Antibody edits against an ABM domain-containing protein, step by step

Target, ABM domain-containing protein: MAETLEITTLRPAAGRTAKDFVEANADINAYLQRQPGFLWRRIVGTNDGRIIDIVAYDSLPHARAGAAGITGEMADSPVHATIDHDSVDWQITTALQYRM
Starting binder, an antibody Fv numbered sequentially along each chain (H: heavy, L: light): VH: QVQLKESGPGLVAPSQSLSITCTVSGFSLTKLIVNWVRQPPGKGLEWLGMIRPSGKAVYNSALKSRLSISKDNSKSQVFLKMNSLHTDDTARYYCARSEGSYLEYWGQGTTLTVSS VL: DIQMTQSPASLSASVGETVTITCRASGNVYFFLAWYQQKQGKSPQLLVYYTDELADGVPSRFSGSGSGTQYSLKINSLQPEDFGSYYCQHLYLNKATFGGGTKLEIK

The two are predicted to dock like this:
Amino acid sequence: MAETLEITTLRPAAGRTAKDFVEANADINAYLQRQPGFLWRRIVGTNDGRIIDIVAYDSLPHARAGAAGITGEMADSPVHATIDHDSVDWQITTALQYRM
Amino acid sequence: QVQLKESGPGLVAPSQSLSITCTVSGFSLTKLIVNWVRQPPGKGLEWLGMIRPSGKAVYNSALKSRLSISKDNSKSQVFLKMNSLHTDDTARYYCARSEGSYLEYWGQGTTLTVSS
Amino acid sequence: DIQMTQSPASLSASVGETVTITCRASGNVYFFLAWYQQKQGKSPQLLVYYTDELADGVPSRFSGSGSGTQYSLKINSLQPEDFGSYYCQHLYLNKATFGGGTKLEIK
């Protein structure tokens, strides 16, 4: 299976924590469960305080639509206030190897 | 059926204020974003700002000090106000709905002329 | 803020020719790049969204491409109804920026 991974690297907003970001994602998790082609999500923290948010989809069109809705349909989600938007690095990628 | 229609004063004197109304139908202002865009005669498109479902507005940085965007959900209306007008503000003003990263539905636009 | 530089500013071409319009962003726009057509006296209309996806009803002679900071709109086999102005547009994190436009005139 060729998964399409949306990978977002970010820092919490000033005065916010990675825990705040995770807690603010309840509505985003529900939104993602409704998206065509959504497979799974992983949110991880790095030693230097960044967050890496990985969302897997079954195709590029589904990943693009899912990502666009985060700032469209979900524009009022509390998650956006927890993010330092100047820190965001965002990529859509294709898995080159899949091993379990 | 999604529609947006702008209405405004047409002609305004310099230094005065502009108020334009965008009346929408076929969607809810509690769910979708409305943008304002203007176009001076013979020139390109300039994004002015937008209003979120929550009522919070975002503005073009260059014009932020002069702009105010608000809405009335119950009347399906979005309002653009601009202060301290000068002749460079002469343009056609559009409202447009966004549903992600693009402006899918546009109004016909309304012309504002700023002249003595 | 991201700035969009569009070229050429104007272009004349004959029916049946292929033309390409380019748009350069001052920073990475992450596929959130749209193209609009505006015919004389009309409102803009969406042609392409997400870099390369055609809006409903847009003929297949239109195509978008690009990544990072460089994007293009290509029109194959130009038709009389294609003349007008074309704009690229970036919308990311609730901010939108348009390119300066390209006026396409039919010879």

Every structure and every effect on binding described here is computed by a prediction model; these are reasonable guesses, not laboratory measurements.

1. The starting design is the first incumbent. The first edit is L:p.Tyr92Thr, in the third light-chain loop (CDR-L3). It swaps a large aromatic side chain for a small polar one. The model cannot place the starting binder on the target with confidence, so what L:Tyr92 touches is unknown. The edit is predicted to leave binding about unchanged, and the incumbent stays. The variant's placement is just as uncertain, so the contacts offer no explanation.

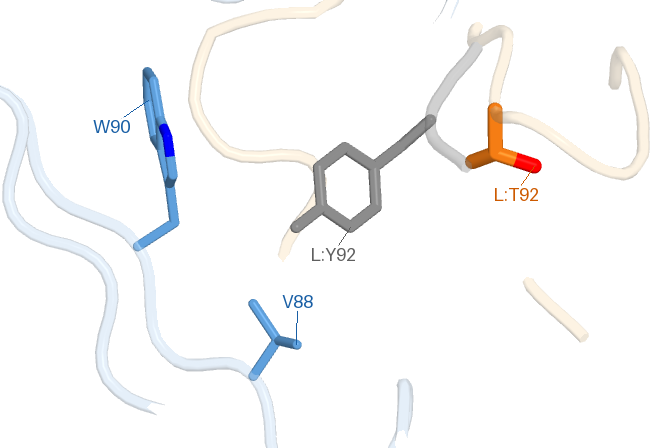
L:p.Tyr92Thr, with the old side chain in gray, the new one in orange and target residues Val88 and Trp90 in blue. Each close-up shows one of several predicted models, with close polar atoms joined by dashes; the text follows the consensus of the predictions, so the two can differ.

2. The next edit, H:p.Ser54Met, is in the second heavy-chain loop (CDR-H2). It replaces a small polar side chain with a long, greasy one. The old residue's contacts are again unknown. Binding is predicted to weaken, so H:Ser54 is kept. With no reliable placement after the edit either, the cause stays open, though the added bulk or the lost polarity may be unwelcome.

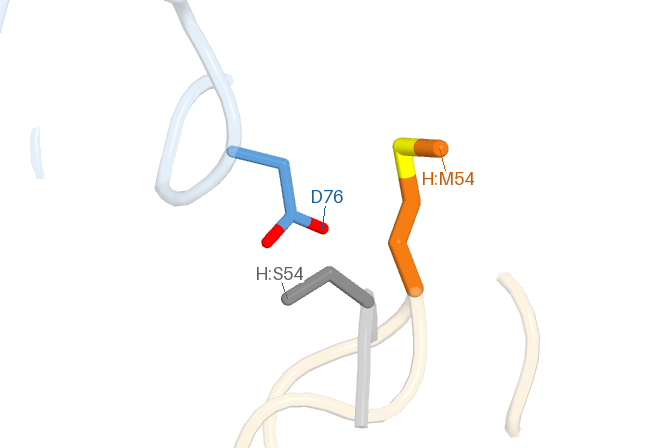
H:p.Ser54Met beside target Asp76.

3. The same position now receives a gentler edit, H:p.Ser54Thr, which keeps the hydroxyl group and adds one methyl group. The incumbent is still the starting design, with no trustworthy contacts to compare. This edit, too, is predicted to weaken binding, and it is dropped. Since threonine is still polar, size is the simpler inference for both results at this position, but no dependable contacts back it up.

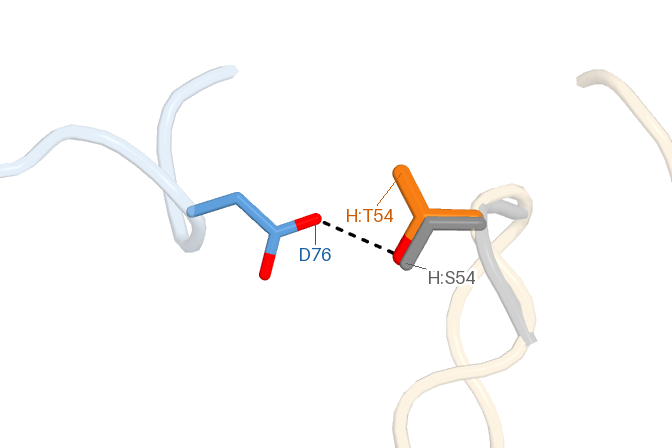
H:p.Ser54Thr beside target Asp76, with the old binder laid onto the new pose.

4. L:p.Tyr30Arg changes the first light-chain loop (CDR-L1), trading a neutral aromatic residue for a long, positively charged one. What L:Tyr30 touches in the incumbent cannot be said. The edit is predicted to strengthen binding by a large margin, and L:Arg30 is carried forward. The model now settles on a placement. In it, the arginine side chain hydrogen-bonds to the backbone of target His85 and lies against His85, Asp86 and Val88. Its positive charge probably suits the acidic Asp86.

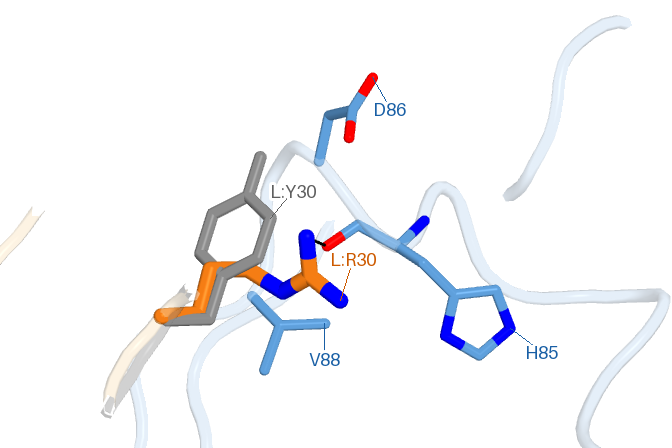
L:p.Tyr30Arg near target His85, Asp86 and Val88, with the old binder laid onto the new pose.

5. L:p.Leu91Gln, in CDR-L3, replaces a greasy side chain with a polar one of similar size. L:Leu91 has no lasting contact with the target. The edit is predicted to strengthen binding plainly, and it joins the incumbent. L:Gln91 makes no lasting contact either, but the whole pose shifts. L:Arg30 leaves target His85 for Trp90, L:Phe31 gains Arg64 and Ala67, and H:Ile33 loses Gly72. The benefit may come through this shift, but the contacts do not show how glutamine causes it.

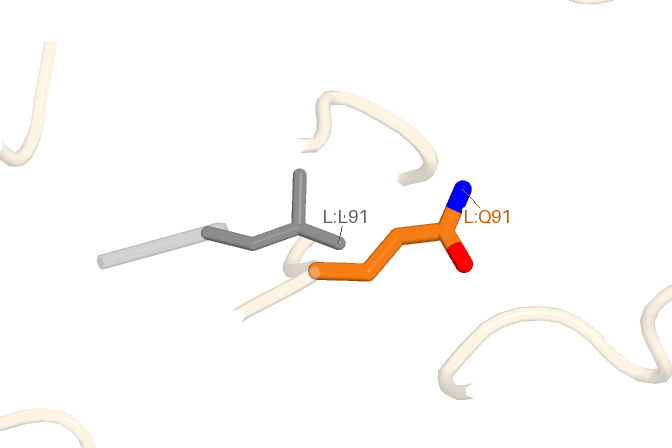
L:p.Leu91Gln, with no target residue close enough to be drawn.

6. Two edits come together: H:p.Lys56Arg in CDR-H2 and L:p.Arg30Tyr in CDR-L1. In the incumbent, H:Lys56 only grazes target Asp76, while L:Arg30 rests on Trp90. The pair is predicted to weaken binding, and both edits are dropped. Yet H:Arg56 forms a salt bridge with Asp76, and L:Tyr30 still rests on Trp90. These contacts do not explain the loss, and the step cannot say which edit is responsible.

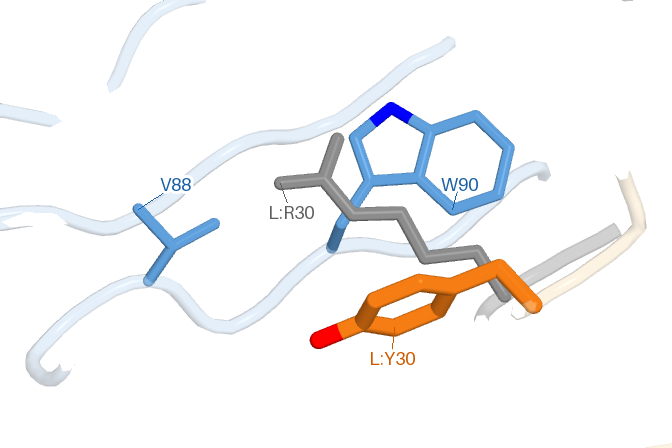
L:p.Arg30Tyr near target Val88 and Trp90.

7. H:p.Gly100Arg puts a long, charged side chain in the third heavy-chain loop (CDR-H3), where glycine has none. H:Gly100 makes only slight contact with target Gly72. The edit is predicted to make little difference, so the incumbent keeps glycine. This is despite many new contacts: hydrogen bonds to Gln35 and to the backbone of Ala65, packing on Ala68 and Gly69, and a salt bridge with Glu73. Why they bring no net gain is not evident.

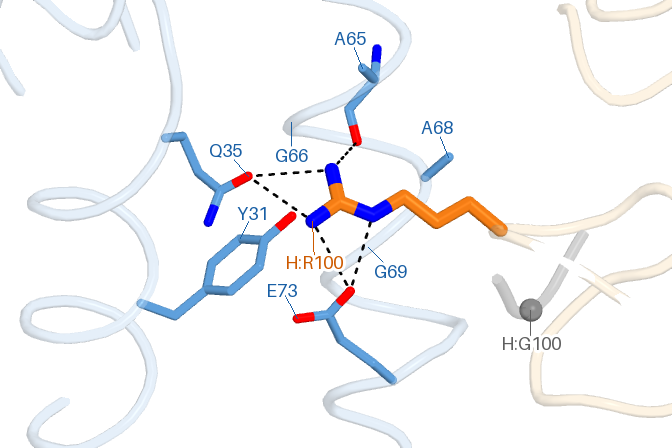
H:p.Gly100Arg among target Tyr31, Gln35, Ala65, Ala68, Gly69 and Glu73.

8. L:p.Tyr50Ile, in the second light-chain loop (CDR-L2), exchanges an aromatic side chain for a smaller, branched one. L:Tyr50 lies against target Arg64, Ala65 and Ala68, and its backbone hydrogen-bonds to Arg64. The edit is predicted to weaken binding severely, and tyrosine stays. The pose shifts, leaving L:Ile50 against Trp90. L:Tyr92 gains His85, but L:Phe31 loses Arg64, Ala67 and Ala68. Isoleucine is probably too small, and lacks the aromatic ring, to fill tyrosine's place.

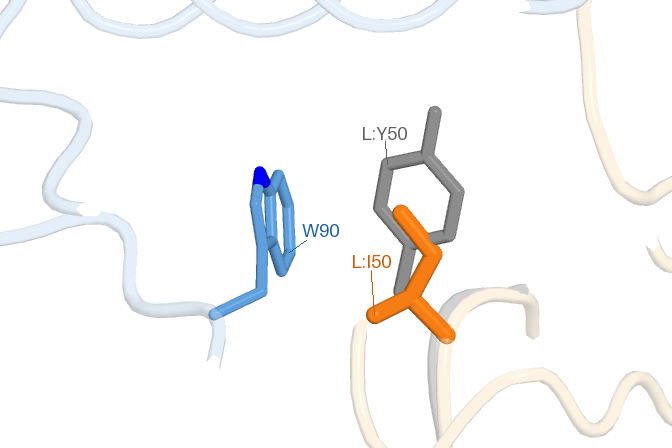
L:p.Tyr50Ile near target Trp90, with the old binder laid onto the new pose.

9. H:p.Gly100Arg returns, now paired with H:p.Leu103Phe, also in CDR-H3. In the incumbent, H:Gly100 has only its slight contact with target Gly72, and H:Leu103 has no lasting one. Together the edits are predicted to strengthen binding plainly, and both are carried forward. H:Arg100 makes the contacts seen in step 7 and also packs on Ala65. H:Phe103 still touches nothing steadily, while H:Glu99 comes near the like-charged Glu73. Arginine alone made little difference, so H:Phe103 seems to matter beside it, perhaps by supporting the loop; on its own it is untested.

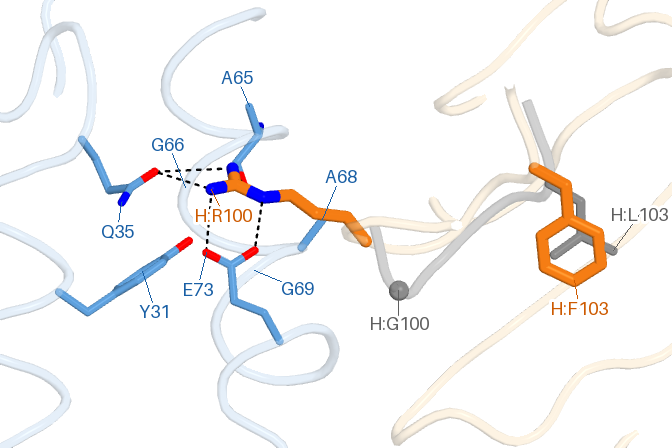
H:p.Gly100Arg and H:p.Leu103Phe, with target Gln35, Ala65, Ala68, Gly69 and Glu73 among the residues drawn.

10. H:p.Lys56Arg is now tried alone. H:Lys56 still only grazes target Asp76. The edit is predicted to leave binding much as it was, so lysine remains in the incumbent. H:Arg56 does form a salt bridge with Asp76, and H:Glu99 no longer sits close to Glu73, but H:Arg100 gives up its packing on Ala65. Lysine and arginine are both positively charged, which may be why the exchange matters so little.

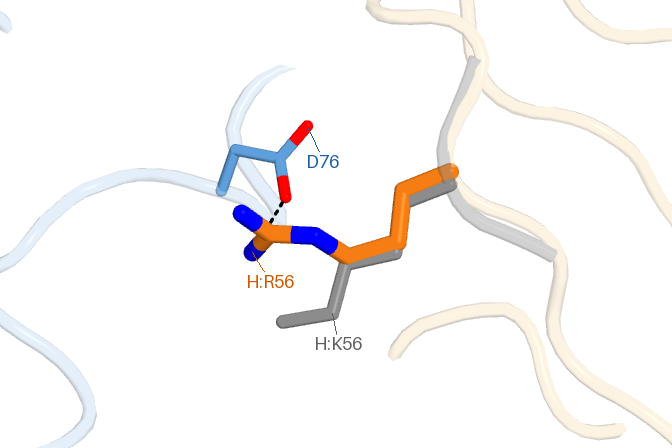
H:p.Lys56Arg beside target Asp76.

11. L:p.Leu93Thr, in CDR-L3, replaces a greasy side chain with a smaller, more polar one. L:Leu93 packs on target Thr71, Ala75 and His80, and its backbone pairs with that of Thr71. The edit is predicted to weaken binding, and leucine is retained. L:Thr93 keeps no lasting contact. L:Tyr92 picks up a backbone hydrogen bond to Thr71, but L:Asn94 loses its bond to the backbone of Gly72. The smaller side chain probably cannot replace leucine's nonpolar packing.

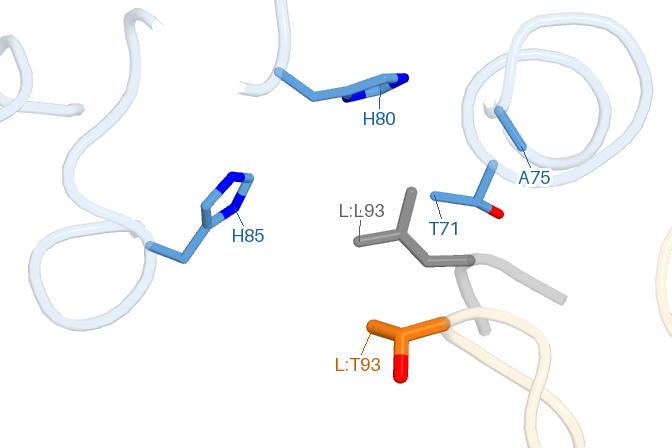
L:p.Leu93Thr near target Thr71, Ala75, His80 and His85.

12. H:p.Pro53Tyr, in CDR-H2, replaces a compact, rigid residue with a large aromatic one. H:Pro53 has no lasting contact with the target. The edit is predicted to strengthen binding plainly, and H:Tyr53 enters the incumbent. It packs on target Glu73. Nearby, H:Arg52 now packs on Asp76, the backbone of H:Ser54 hydrogen-bonds to Asp76, and H:Arg100 gains a hydrogen bond to Tyr31. Tyrosine's greater size likely lets it reach a surface that proline misses.

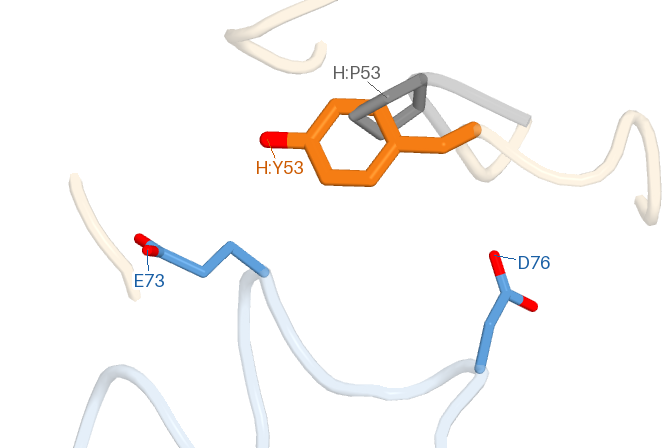
H:p.Pro53Tyr near target Glu73 and Asp76.

13. This step joins H:p.Tyr53Phe in CDR-H2 with L:p.Asn94Phe in CDR-L3. H:Tyr53 packs on target Glu73, and the side chain of L:Asn94 hydrogen-bonds to the backbone of Gly72. The pair is predicted to weaken binding, and neither edit is kept. H:Phe53 still packs on Glu73 and adds a backbone hydrogen bond to Asp76, while L:Phe94 packs on Ala75. However, H:Ser54 loses a hydrogen bond to Asp76, and L:Leu93 loses its backbone pairing with Thr71. Both edits remove polar groups, a possible cause, but the two effects cannot be separated.

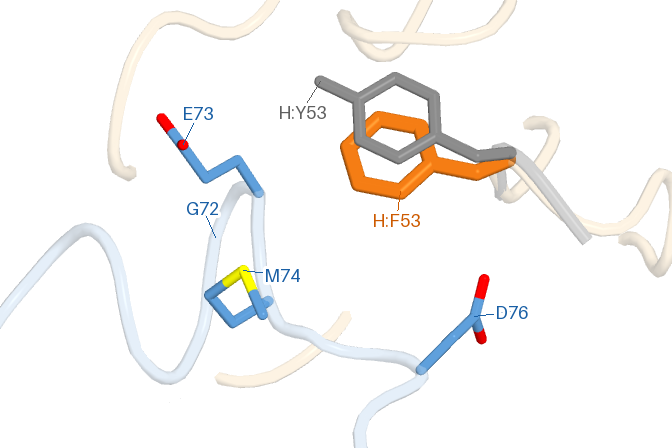
H:p.Tyr53Phe near target Gly72, Glu73, Met74 and Asp76.

14. H:p.Arg100His in CDR-H3 is combined with L:p.Tyr92Trp in CDR-L3. H:Arg100 bonds to target Tyr31, Gln35 and the backbone of Ala65, packs on Ala68 and Gly69, and forms a salt bridge with Glu73. L:Tyr92 packs on Thr71. The pair is predicted to weaken binding, so the incumbent stands. H:His100 retains only the packing on Ala68 and Gly69; L:Trp92 still rests on Thr71. Histidine is shorter and less often charged, so the lost polar contacts are a likely factor, though the tryptophan may contribute.

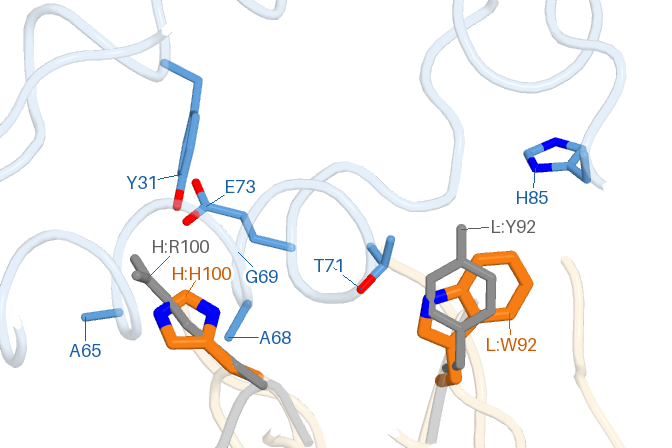
H:p.Arg100His and L:p.Tyr92Trp, with target Tyr31, Ala65, Gly69, Thr71 and Glu73 among the residues drawn.

15. Three edits arrive at once: H:p.Leu32Tyr in CDR-H1, L:p.Phe32Leu in CDR-L1 and L:p.Gln91His in CDR-L3. Only L:Phe32 has a lasting contact, packing on target Ala68. The trio is predicted to weaken binding severely, and all three edits are dropped. L:Leu32 still packs on Ala68, and the other two positions still touch nothing steadily. The visible losses lie elsewhere: H:Arg52 leaves Ala75 and Asp76, and H:Ser54 loses its backbone bond to Asp76. No single edit can be blamed.

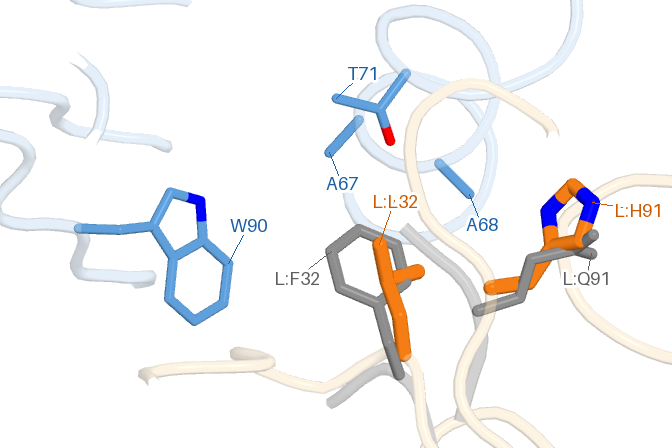
L:p.Phe32Leu and L:p.Gln91His near target Ala67, Ala68, Thr71 and Trp90.

16. H:p.Arg52Ile in CDR-H2 is paired with L:p.Tyr92Phe in CDR-L3. H:Arg52 packs on target Ala75 and Asp76, and L:Tyr92 on Thr71. A severe weakening of binding is predicted, and both original residues stay. H:Ile52 still meets Asp76, and L:Phe92 still meets Thr71, but the backbone bonds from H:Ser54 to Asp76 and from L:Leu93 to Thr71 disappear. Isoleucine has no positive charge to offer the acidic Asp76, a plausible part of the loss, though the light-chain edit may share in it.

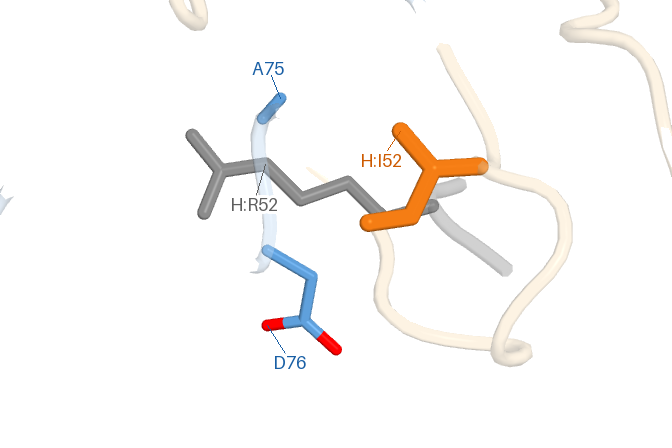
H:p.Arg52Ile near target Ala75 and Asp76.

17. The last step makes three edits in CDR-L1: L:p.Val29Leu, L:p.Arg30Tyr and L:p.Phe32Leu. L:Val29 has no lasting contact, L:Arg30 packs on target Trp90 and forms a salt bridge with Glu6, and L:Phe32 packs on Ala68. The trio is predicted to strengthen binding plainly, and all three edits are adopted. L:Tyr30 keeps Trp90 without the salt bridge, L:Leu32 touches both Ala68 and Trp90, and L:Leu29 touches nothing steadily. More nonpolar contact with Trp90 may help, but credit cannot be divided among the three.

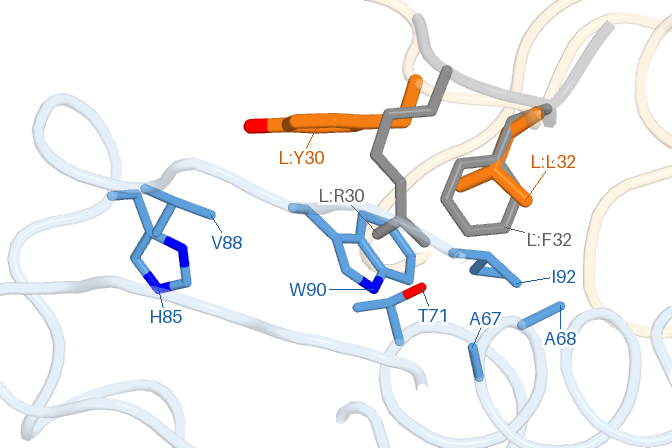
L:p.Arg30Tyr and L:p.Phe32Leu, with target Ala68, Val88, Trp90 and Ile92 among the residues drawn.

The step 17 design is the overall best, with binding predicted to be far stronger than at the start: VH: QVQLKESGPGLVAPSQSLSITCTVSGFSLTKLIVNWVRQPPGKGLEWLGMIRYSGKAVYNSALKSRLSISKDNSKSQVFLKMNSLHTDDTARYYCARSERSYFEYWGQGTTLTVSS VL: DIQMTQSPASLSASVGETVTITCRASGNLYFLLAWYQQKQGKSPQLLVYYTDELADGVPSRFSGSGSGTQYSLKINSLQPEDFGSYYCQHQYLNKATFGGGTKLEIK

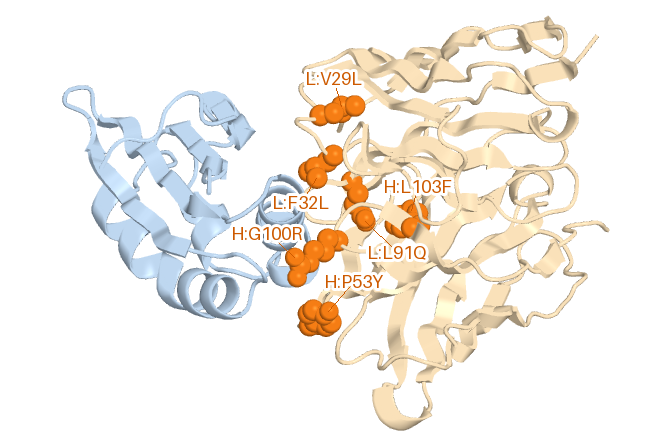
The whole final complex, with the target in pale blue, the binder in pale orange and side chains that differ from the start as orange spheres.

What this target wants from a binder

On the heavy chain, the predictions favor positive charge and polar contacts facing the target's acidic Glu73 and Asp76. H:Arg100 meets Glu73, but its benefit appears only alongside H:Phe103. H:Arg52 meets Asp76, and replacing it was costly in a paired test. At H:53, tyrosine is favored over proline; phenylalanine was tried only with another edit. H:54 is best left as serine, since both larger replacements did worse. At H:56, lysine and arginine look interchangeable.

On the light chain, the predictions favor aromatic and nonpolar side chains against the target's small helix residues, Ala65, Ala67 and Ala68, and its strand residues Trp90 and Ile92. L:Tyr50 is the clearest case, as isoleucine there is heavily penalized. L:Phe31 spans much of this surface but was never varied. L:Leu93 should stay nonpolar and large enough to pack on Thr71, Ala75 and His80. L:Asn94 bonds to the backbone of Gly72, though its value was tested only in a pair. L:Asp52 and L:Glu53, also untested, form salt bridges with Arg64.

Some positions depend on their surroundings. At L:30, arginine helped early, yet tyrosine returned in the final trio; L:Leu32 appears in both a severe loss and a gain. L:Gln91 helps without touching the target.

The predictions advise against bulk at H:54, a smaller, non-aromatic side chain at L:50 and a small polar one at L:93. They also caution against giving up the arginines at H:52 and H:100, with less certainty because other edits came along. A new contact is no guarantee: the salt bridge from H:Arg56 to Asp76 brought no predicted gain by itself.